# Nanobody design against a stress-response A/B barrel protein

A helix-borne phenylalanine sits amid the site examined here, with glutamates and a glutamine nearby. The target is a stress-response A/B barrel domain-containing protein from Alphaproteobacteria, possibly a single domain of it, and the binder is a nanobody. All structures and binding outcomes here are computed rather than measured.

Target sequence: MFRHMAILKFKDDADPAAIDAYMAAFPGFANGMPTINKWYIGRNEGAGGESHVKRHGLRGNYDVGLVLEFYTPDDYLKYAESKEHQAFFERYCAPIFAERVVVQFHPGETEFHPD

Starting nanobody: QVQLQESGGGLVQAGGSLRLSCAASERLSFGYVMGWFRQGPGKEREFAAAIDLSDDRTYYADSVKGRFTISRDNDKNTVYLQMNSLKPDDTAVYYCAAKGWGIPSTIADPEWYSYWGQGTQVTVSS

The two are predicted to dock like this:
Amino acid sequence: MFRHMAILKFKDDADPAAIDAYMAAFPGFANGMPTINKWYIGRNEGAGGESHVKRHGLRGNYDVGLVLEFYTPDDYLKYAESKEHQAFFERYCAPIFAERVVVQFHPGETEFHPD
Amino acid sequence: QVQLQESGGGLVQAGGSLRLSCAASERLSFGYVMGWFRQGPGKEREFAAAIDLSDDRTYYADSVKGRFTISRDNDKNTVYLQMNSLKPDDTAVYYCAAKGWGIPSTIADPEWYSYWGQGTQVTVSS
Repeated sequence: MFRHMAILKFKDDADPAAIDAYMAAFPGFANGMPTINKWYIGRNEGAGGESHVKRHGLRGNYDVGLVLEFYTPDDYLKYAESKEHQAFFERYCAPIFAERVVVQFHPGETEFHPD
Repeated sequence: QVQLQESGGGLVQAGGSLRLSCAASERLSFGYVMGWFRQGPGKEREFAAAIDLSDDRTYYADSVKGRFTISRDNDKNTVYLQMNSLKPDDTAVYYCAAKGWGIPSTIADPEWYSYWGQGTQVTVSS
């Protein structure tokens, strides 16, 4: 499976209501995209006390973690080049995000650890 | 809502130059593309040039390549189109346009642009 992993940073002046609207709208958007197999989104929580968080940069650097799972890199391109993606970006993403950093990869072979 | 305002159009002799400006009502975030389309008399609207605001990559229609240069001013939310060696066939209304998410396959397609200016007339006399 091809992974698209993004970390995103809010604008300094991002409207909290617009942030909430983005987070609320994302599941419906992602579920409507035929090429997305799985998706994960969450706000950066940072584990531990404030001193630990600051020392290890676990919060305050980026604000949202996002992972999209596609079957192939071509399925990512179909998603990225869709009008639905552009509309979602313009309506929900552009008003609130200042930066985005992305890595894309196929995960290596891993040992299975049953739940 | 992004609003776009063109300026710099006018009448010029063949072989002359003009510089068009497009001001956006707000600073556009990463991922935006700004560009120029034109519509000549009795013709369909066609792509002229675009710049991707994420990395300053530029795109040109073959008909203007080498004669037109697109650029931007980060501090003023403004994109410029420097038009040199103008020909009568360059006579058109020039529209500034913007879209979120710059992907090469959509750069030249006007249906992918969400924001449009009112247009500015460029007339090139022989």

Numbering is sequential along each chain and follows no antibody scheme. That phenylalanine is the target's Phe89, initially contacted by binder Phe30 and Tyr32 in CDR1 and Trp101 in CDR3. CDR3 also hydrogen bonds to the target's Glu81, Gln86 and Glu90. Each candidate is built on and compared with the baseline, the best design so far.

## 1. Gly100 to Ala

The Gly100 to Ala change is predicted to hurt binding. In CDR3, the backbone of Gly100 hydrogen bonds to target Glu90; with alanine, the binder cannot be placed reliably. Even a methyl group may crowd this close approach or restrict the loop's shape. Glycine stays.

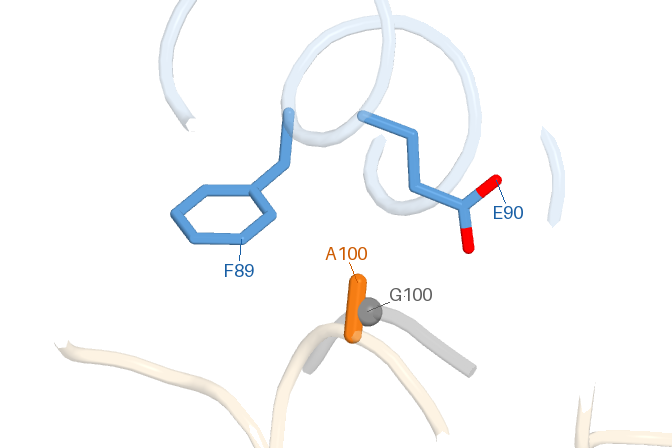
Gly100 to Ala, with the old residue in gray, the new one in orange, and target Phe89 and Glu90 in blue. Throughout, dashed lines are the polar contacts of just the one model drawn; a bond that most other predictions lack is treated as absent in the text.

## 2. Ser29 to Tyr

The Ser29 to Tyr variant is expected to bind about as well as the baseline. The CDR1 serine only grazes the target's Lys11, Ala94 and Phe97, while tyrosine rests against Lys11 and Ala98. The position seems to have room for a ring but little use for one, and serine is retained.

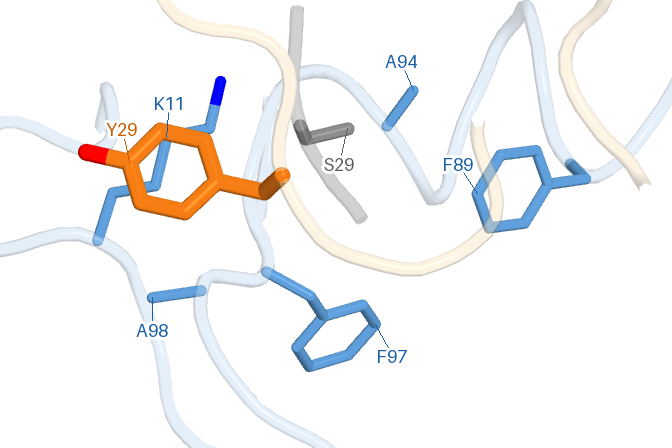
Ser29 to Tyr beside target Lys11, Phe89, Ala94, Phe97 and Ala98.

## 3. Ile103 to Asp and Tyr115 to His

With Ile103 changed to Asp and Tyr115 to His, predicted affinity falls. In CDR3, Ile103 lies against target Glu81 and Tyr115 brushes Glu90, but the candidate has no dependable binding position. Aspartate could repel Glu81, although the two mutations cannot be judged separately. Neither is kept.

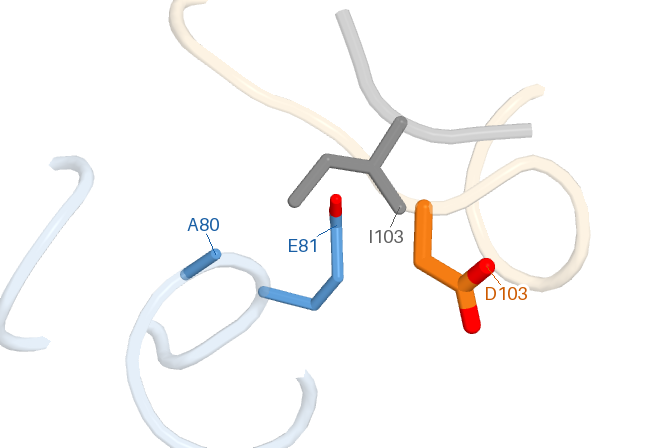
Ile103 to Asp near target Ala80 and Glu81.

## 4. Trp112 to Arg

The Trp112 to Arg change helps predicted binding. The CDR3 tryptophan covers the target's Glu81, Ser82, Lys83 and Gln86. Arginine keeps the Lys83 contact and the backbone hydrogen bond to Gln86, and adds hydrogen bonds to the Gln86 side chain and the backbone of Glu81 and Ser82.

A flexible hydrogen-bond donor appears to suit this polar stretch better than a broad ring, even though binder Lys99 loses its bond to Gln86. This candidate becomes the baseline.

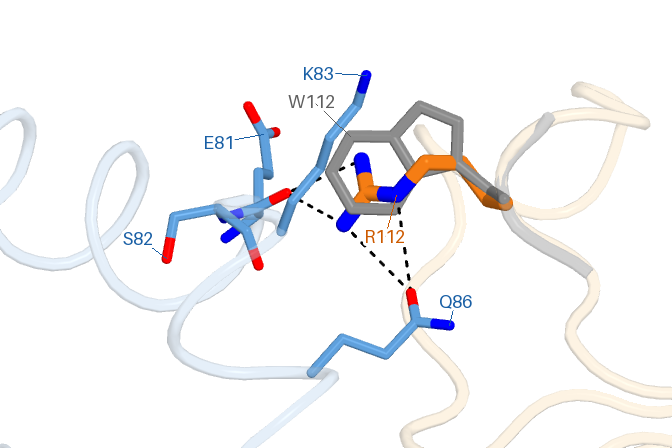
Trp112 to Arg with target Glu81, Ser82, Lys83 and Gln86.

## 5. Tyr32 to Val and Ser114 to Phe

For the variant combining Tyr32 to Val with Ser114 to Phe, modelled binding is far worse. In the baseline, Tyr32 leans on target Ala94 and CDR3's Ser114 hydrogen bonds to Glu90. Valine has less reach and phenylalanine cannot donate that bond, so either may explain why no convincing complex emerges. Both are dropped.

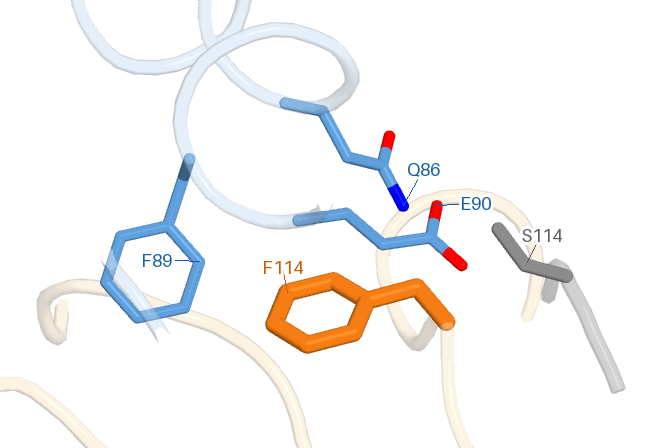
Ser114 to Phe near target Gln86, Phe89 and Glu90.

## 6. Ser114 to Asn

When Ser114 becomes Asn, computed affinity falls. Asparagine preserves the hydrogen bond to target Glu90, and binder Trp101 gains contact with Ala80, so the contacts do not explain the decline. The larger amide may simply fit less comfortably. Serine stays.

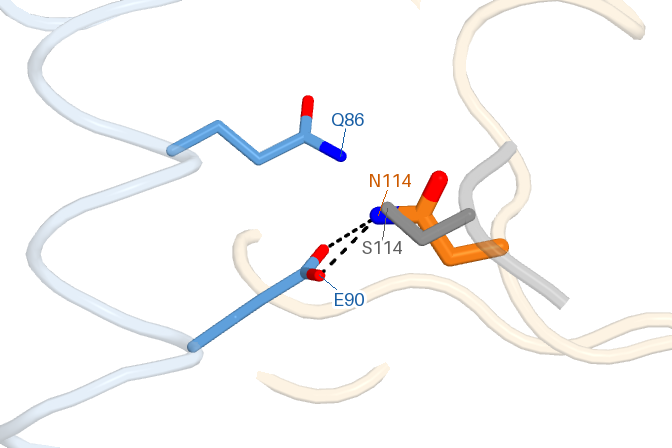
Ser114 to Asn beside target Gln86 and Glu90.

## 7. Ser114 to Tyr

The Ser114 to Tyr change is predicted to hurt binding severely, leaving the binder's placement uncertain. Tyrosine has a hydroxyl too, but holds it much farther from the backbone. Together with the asparagine result, this suggests that the partner for target Glu90 must be small as well as polar. The baseline stands.

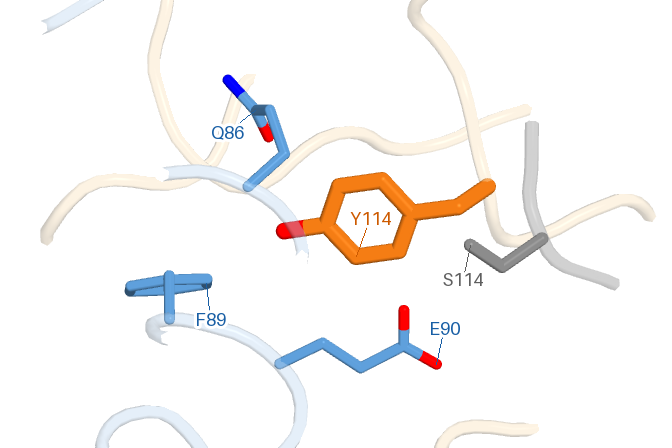
Ser114 to Tyr near target Gln86, Phe89 and Glu90.

## 8. Arg112 to Gly

The Arg112 to Gly variant is expected to bind far worse, and it yields no trustworthy bound arrangement. Glycine removes the side chain that reaches the target's Glu81, Ser82, Lys83 and Gln86, and may also loosen CDR3. Arginine's earlier advantage therefore seems to come from its own interactions, beyond any relief from tryptophan's bulk. It is retained.

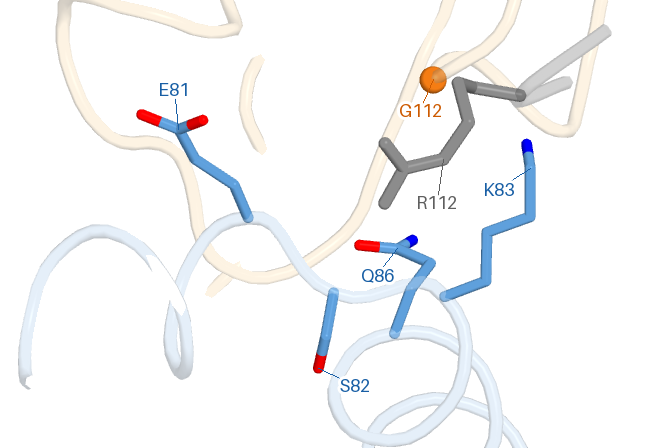
Arg112 to Gly with target Glu81, Ser82, Lys83 and Gln86.

## 9. Phe30 to Tyr

With Phe30 changed to Tyr, predicted affinity holds steady. Both rings lie against the target's Phe89, Phe97, Ala98, Glu99 and Arg100, and tyrosine adds a hydrogen bond to that arginine. The bond may only repay the cost of taking the hydroxyl out of water. The baseline keeps phenylalanine.

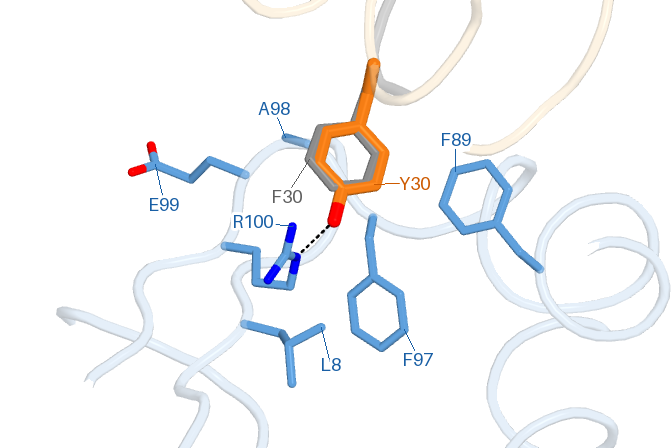
Phe30 to Tyr among target Leu8, Phe89, Phe97, Ala98, Glu99 and Arg100.

## 10. Gly31 to Ile

The Gly31 to Ile change hurts modelled binding badly. This CDR1 glycine makes only glancing contact with target Phe89, yet with isoleucine no reliable complex is found. A branched side chain may disturb the loop between binder Phe30 and Tyr32, so light contact need not mean spare room. Glycine stays.

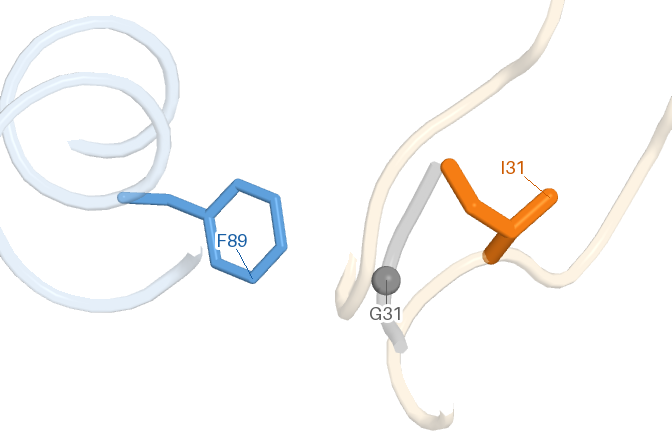
Gly31 to Ile beside target Phe89.

## 11. Tyr32 to Trp and Trp101 to Phe

For the variant combining Tyr32 to Trp with Trp101 to Phe, predicted binding is far better. At position 32, tryptophan keeps the contact with target Ala94 and extends to Glu90. At 101, phenylalanine gives up tryptophan's hydrogen bond to the Ala80 backbone and its contact with target Arg100, and nestles against Ala80, His85 and Phe89. Binder Lys99 regains its bond to Gln86.

A larger ring in CDR1 and a smaller one in CDR3 may fit the helical surface more closely, but neither mutation can be credited alone. Both enter the baseline.

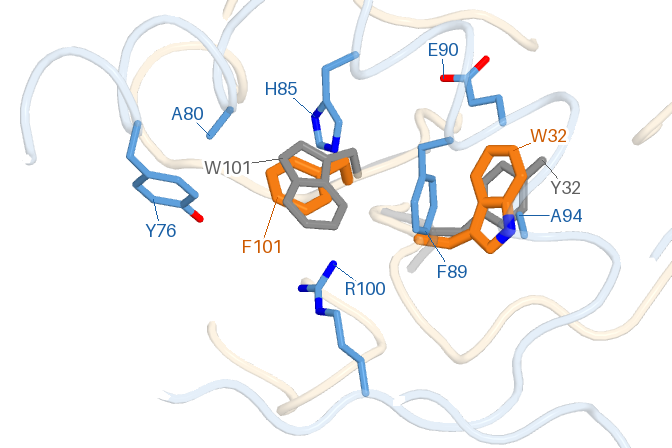
Trp101 to Phe and Tyr32 to Trp with target Tyr76, Ala80, His85, Phe89, Glu90, Ala94 and Arg100.

## 12. Gly100 to Arg and Ile103 to Gly

When Gly100 becomes Arg and Ile103 becomes Gly, computed affinity falls sharply, and the binder cannot be positioned with confidence. Arginine might look like a partner for target Glu90, but it occupies a position where even alanine is unfavorable. Glycine at 103 also removes the side chain that touches target Ala80 and Glu81. Either could contribute, and neither is kept.

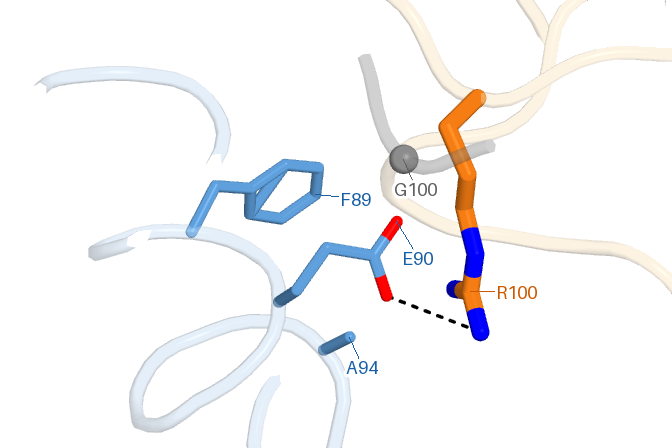
Gly100 to Arg near target Phe89, Glu90 and Ala94.

## 13. Ser105 to Tyr

The Ser105 to Tyr change is predicted to hurt binding. The CDR3 serine sits against target Glu81 and hydrogen bonds to it, whereas tyrosine only skims that residue. The ring probably carries its hydroxyl too far out to replace the bond. Serine remains.

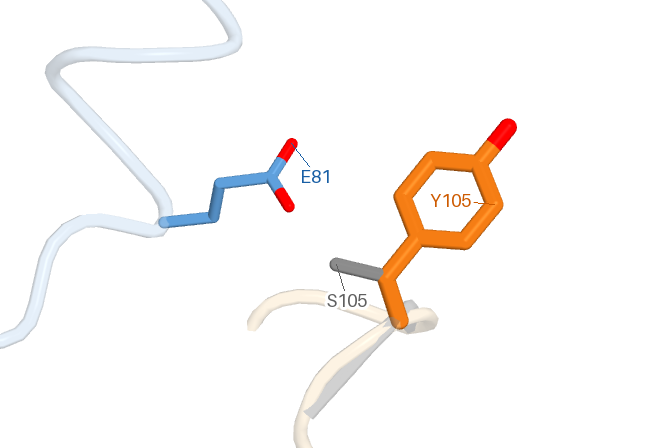
Ser105 to Tyr beside target Glu81.

## 14. Thr106 to Val and Ser114 to Gly

The variant with Thr106 to Val and Ser114 to Gly is expected to bind far worse. Threonine and valine at this CDR3 position both only graze target Glu81. Glycine at 114 loses the Glu90 hydrogen bond and makes no lasting contact, while binder Phe101 picks up target Arg100. The lost bond is the likelier cause, though valine could affect the loop itself. The baseline is unchanged.

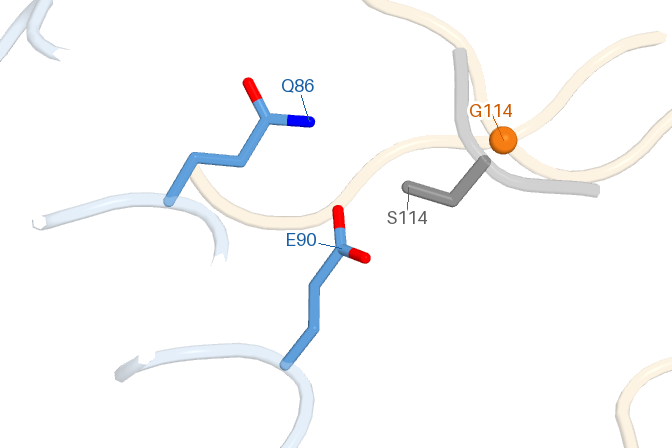
Ser114 to Gly near target Gln86 and Glu90.

## 15. Phe30 to Asp and Ser114 to Glu

With Phe30 changed to Asp and Ser114 to Glu, predicted affinity drops steeply, and no credible complex results. Aspartate replaces the ring against target Phe89 and Phe97 with a charge, while glutamate puts an acid next to target Glu90. Both are plausible liabilities whose shares cannot be separated, and both are discarded.

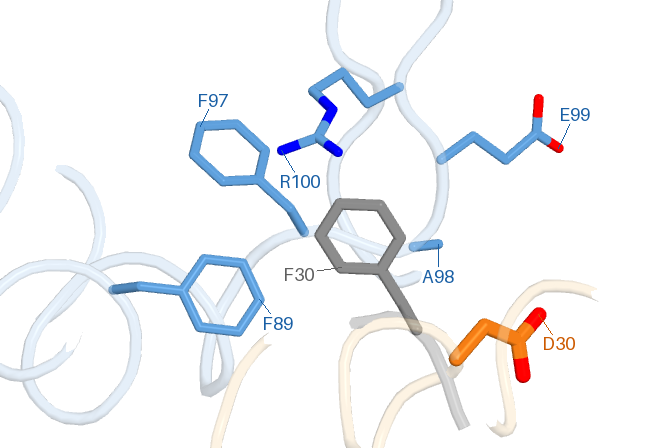
Phe30 to Asp, with the variant laid onto the earlier design's pose, among target Phe89, Phe97, Ala98, Glu99 and Arg100.

## 16. Phe30 to Trp

The Phe30 to Trp change helps modelled binding. Tryptophan meets the same target residues as phenylalanine, Phe89 and the stretch from Phe97 to Arg100, and binder Ser29 gains a hydrogen bond to Lys11. The broader ring may cover this patch more fully than phenylalanine or tyrosine and seat CDR1 more favorably. This candidate becomes the baseline.

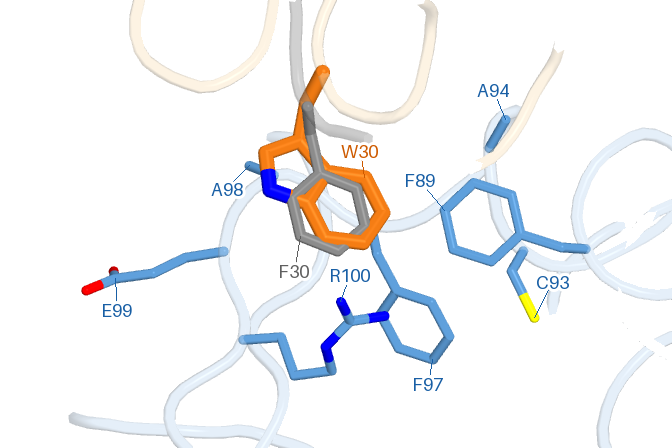
Phe30 to Trp among target Phe89, Cys93, Ala94, Phe97, Ala98, Glu99 and Arg100.

## 17. Gly31 to Trp

For the Gly31 to Trp variant, predicted binding is far worse. Where glycine just brushes target Phe89, tryptophan presses against Phe89, Phe97 and Arg100. However, binder Trp30 loses both phenylalanines while gaining a hydrogen bond to the Ala98 backbone, and Ser29 loses its bond to Lys11. The new ring appears to displace its neighbor. As with isoleucine, bulk here seems to upset CDR1, and glycine stays.

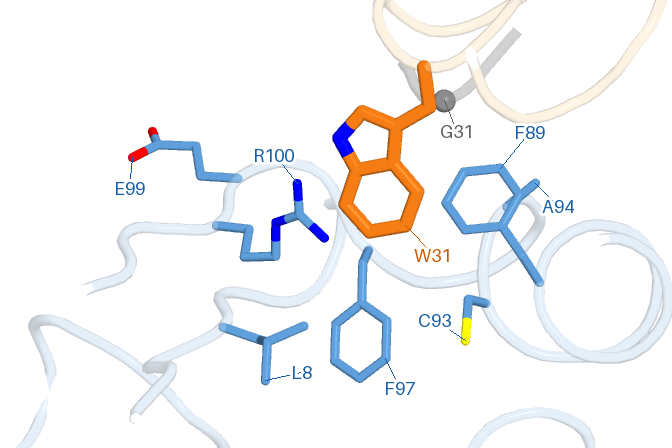
Gly31 to Trp among target Leu8, Phe89, Cys93, Ala94, Phe97, Glu99 and Arg100.

## The final design and what the target wants

The best design is candidate 16, carrying Phe30 to Trp, Tyr32 to Trp, Trp101 to Phe and Trp112 to Arg. Its interface is modelled with confidence, and it is predicted to bind far better than the starting nanobody.

Final sequence: QVQLQESGGGLVQAGGSLRLSCAASERLSWGWVMGWFRQGPGKEREFAAAIDLSDDRTYYADSVKGRFTISRDNDKNTVYLQMNSLKPDDTAVYYCAAKGFGIPSTIADPERYSYWGQGTQVTVSS

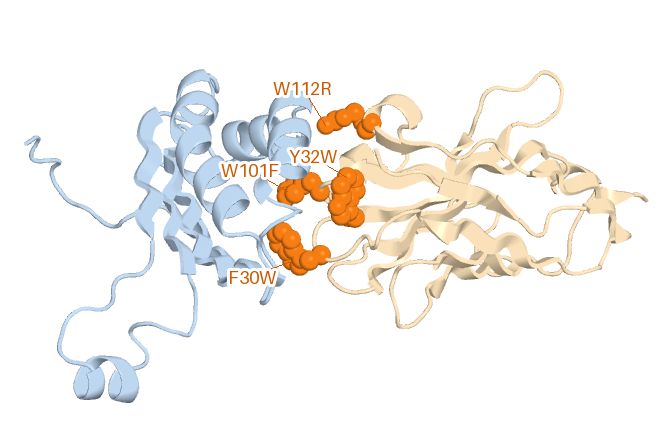
The final complex, with the target in pale blue, the binder in pale orange and the side chains that differ from the start as orange spheres.

The predictions favor aromatic side chains around the target's Phe89. Tryptophan at binder position 30 covers that residue and the stretch from Phe97 to Arg100. Trp32 against Glu90 and Ala94 and Phe101 against Ala80, His85 and Phe89 are supported as a pair.

For the polar part of the site, they favor well-placed hydrogen-bond donors: Arg112 for Gln86 and the backbone of Glu81 and Ser82, Ser105 for Glu81, and Ser114 for Glu90. Binder Ser29 also bonds to Lys11, though that position appears more tolerant. Ile103, against Ala80, is worth retaining, but is tested only alongside other mutations.

The predictions argue against replacing the binder's Gly31 or Gly100, enlarging Ser105 or Ser114, or stripping the side chain from position 112. Acidic residues facing the target's glutamates or its aromatic patch also look unfavorable, although that evidence comes only from paired mutations.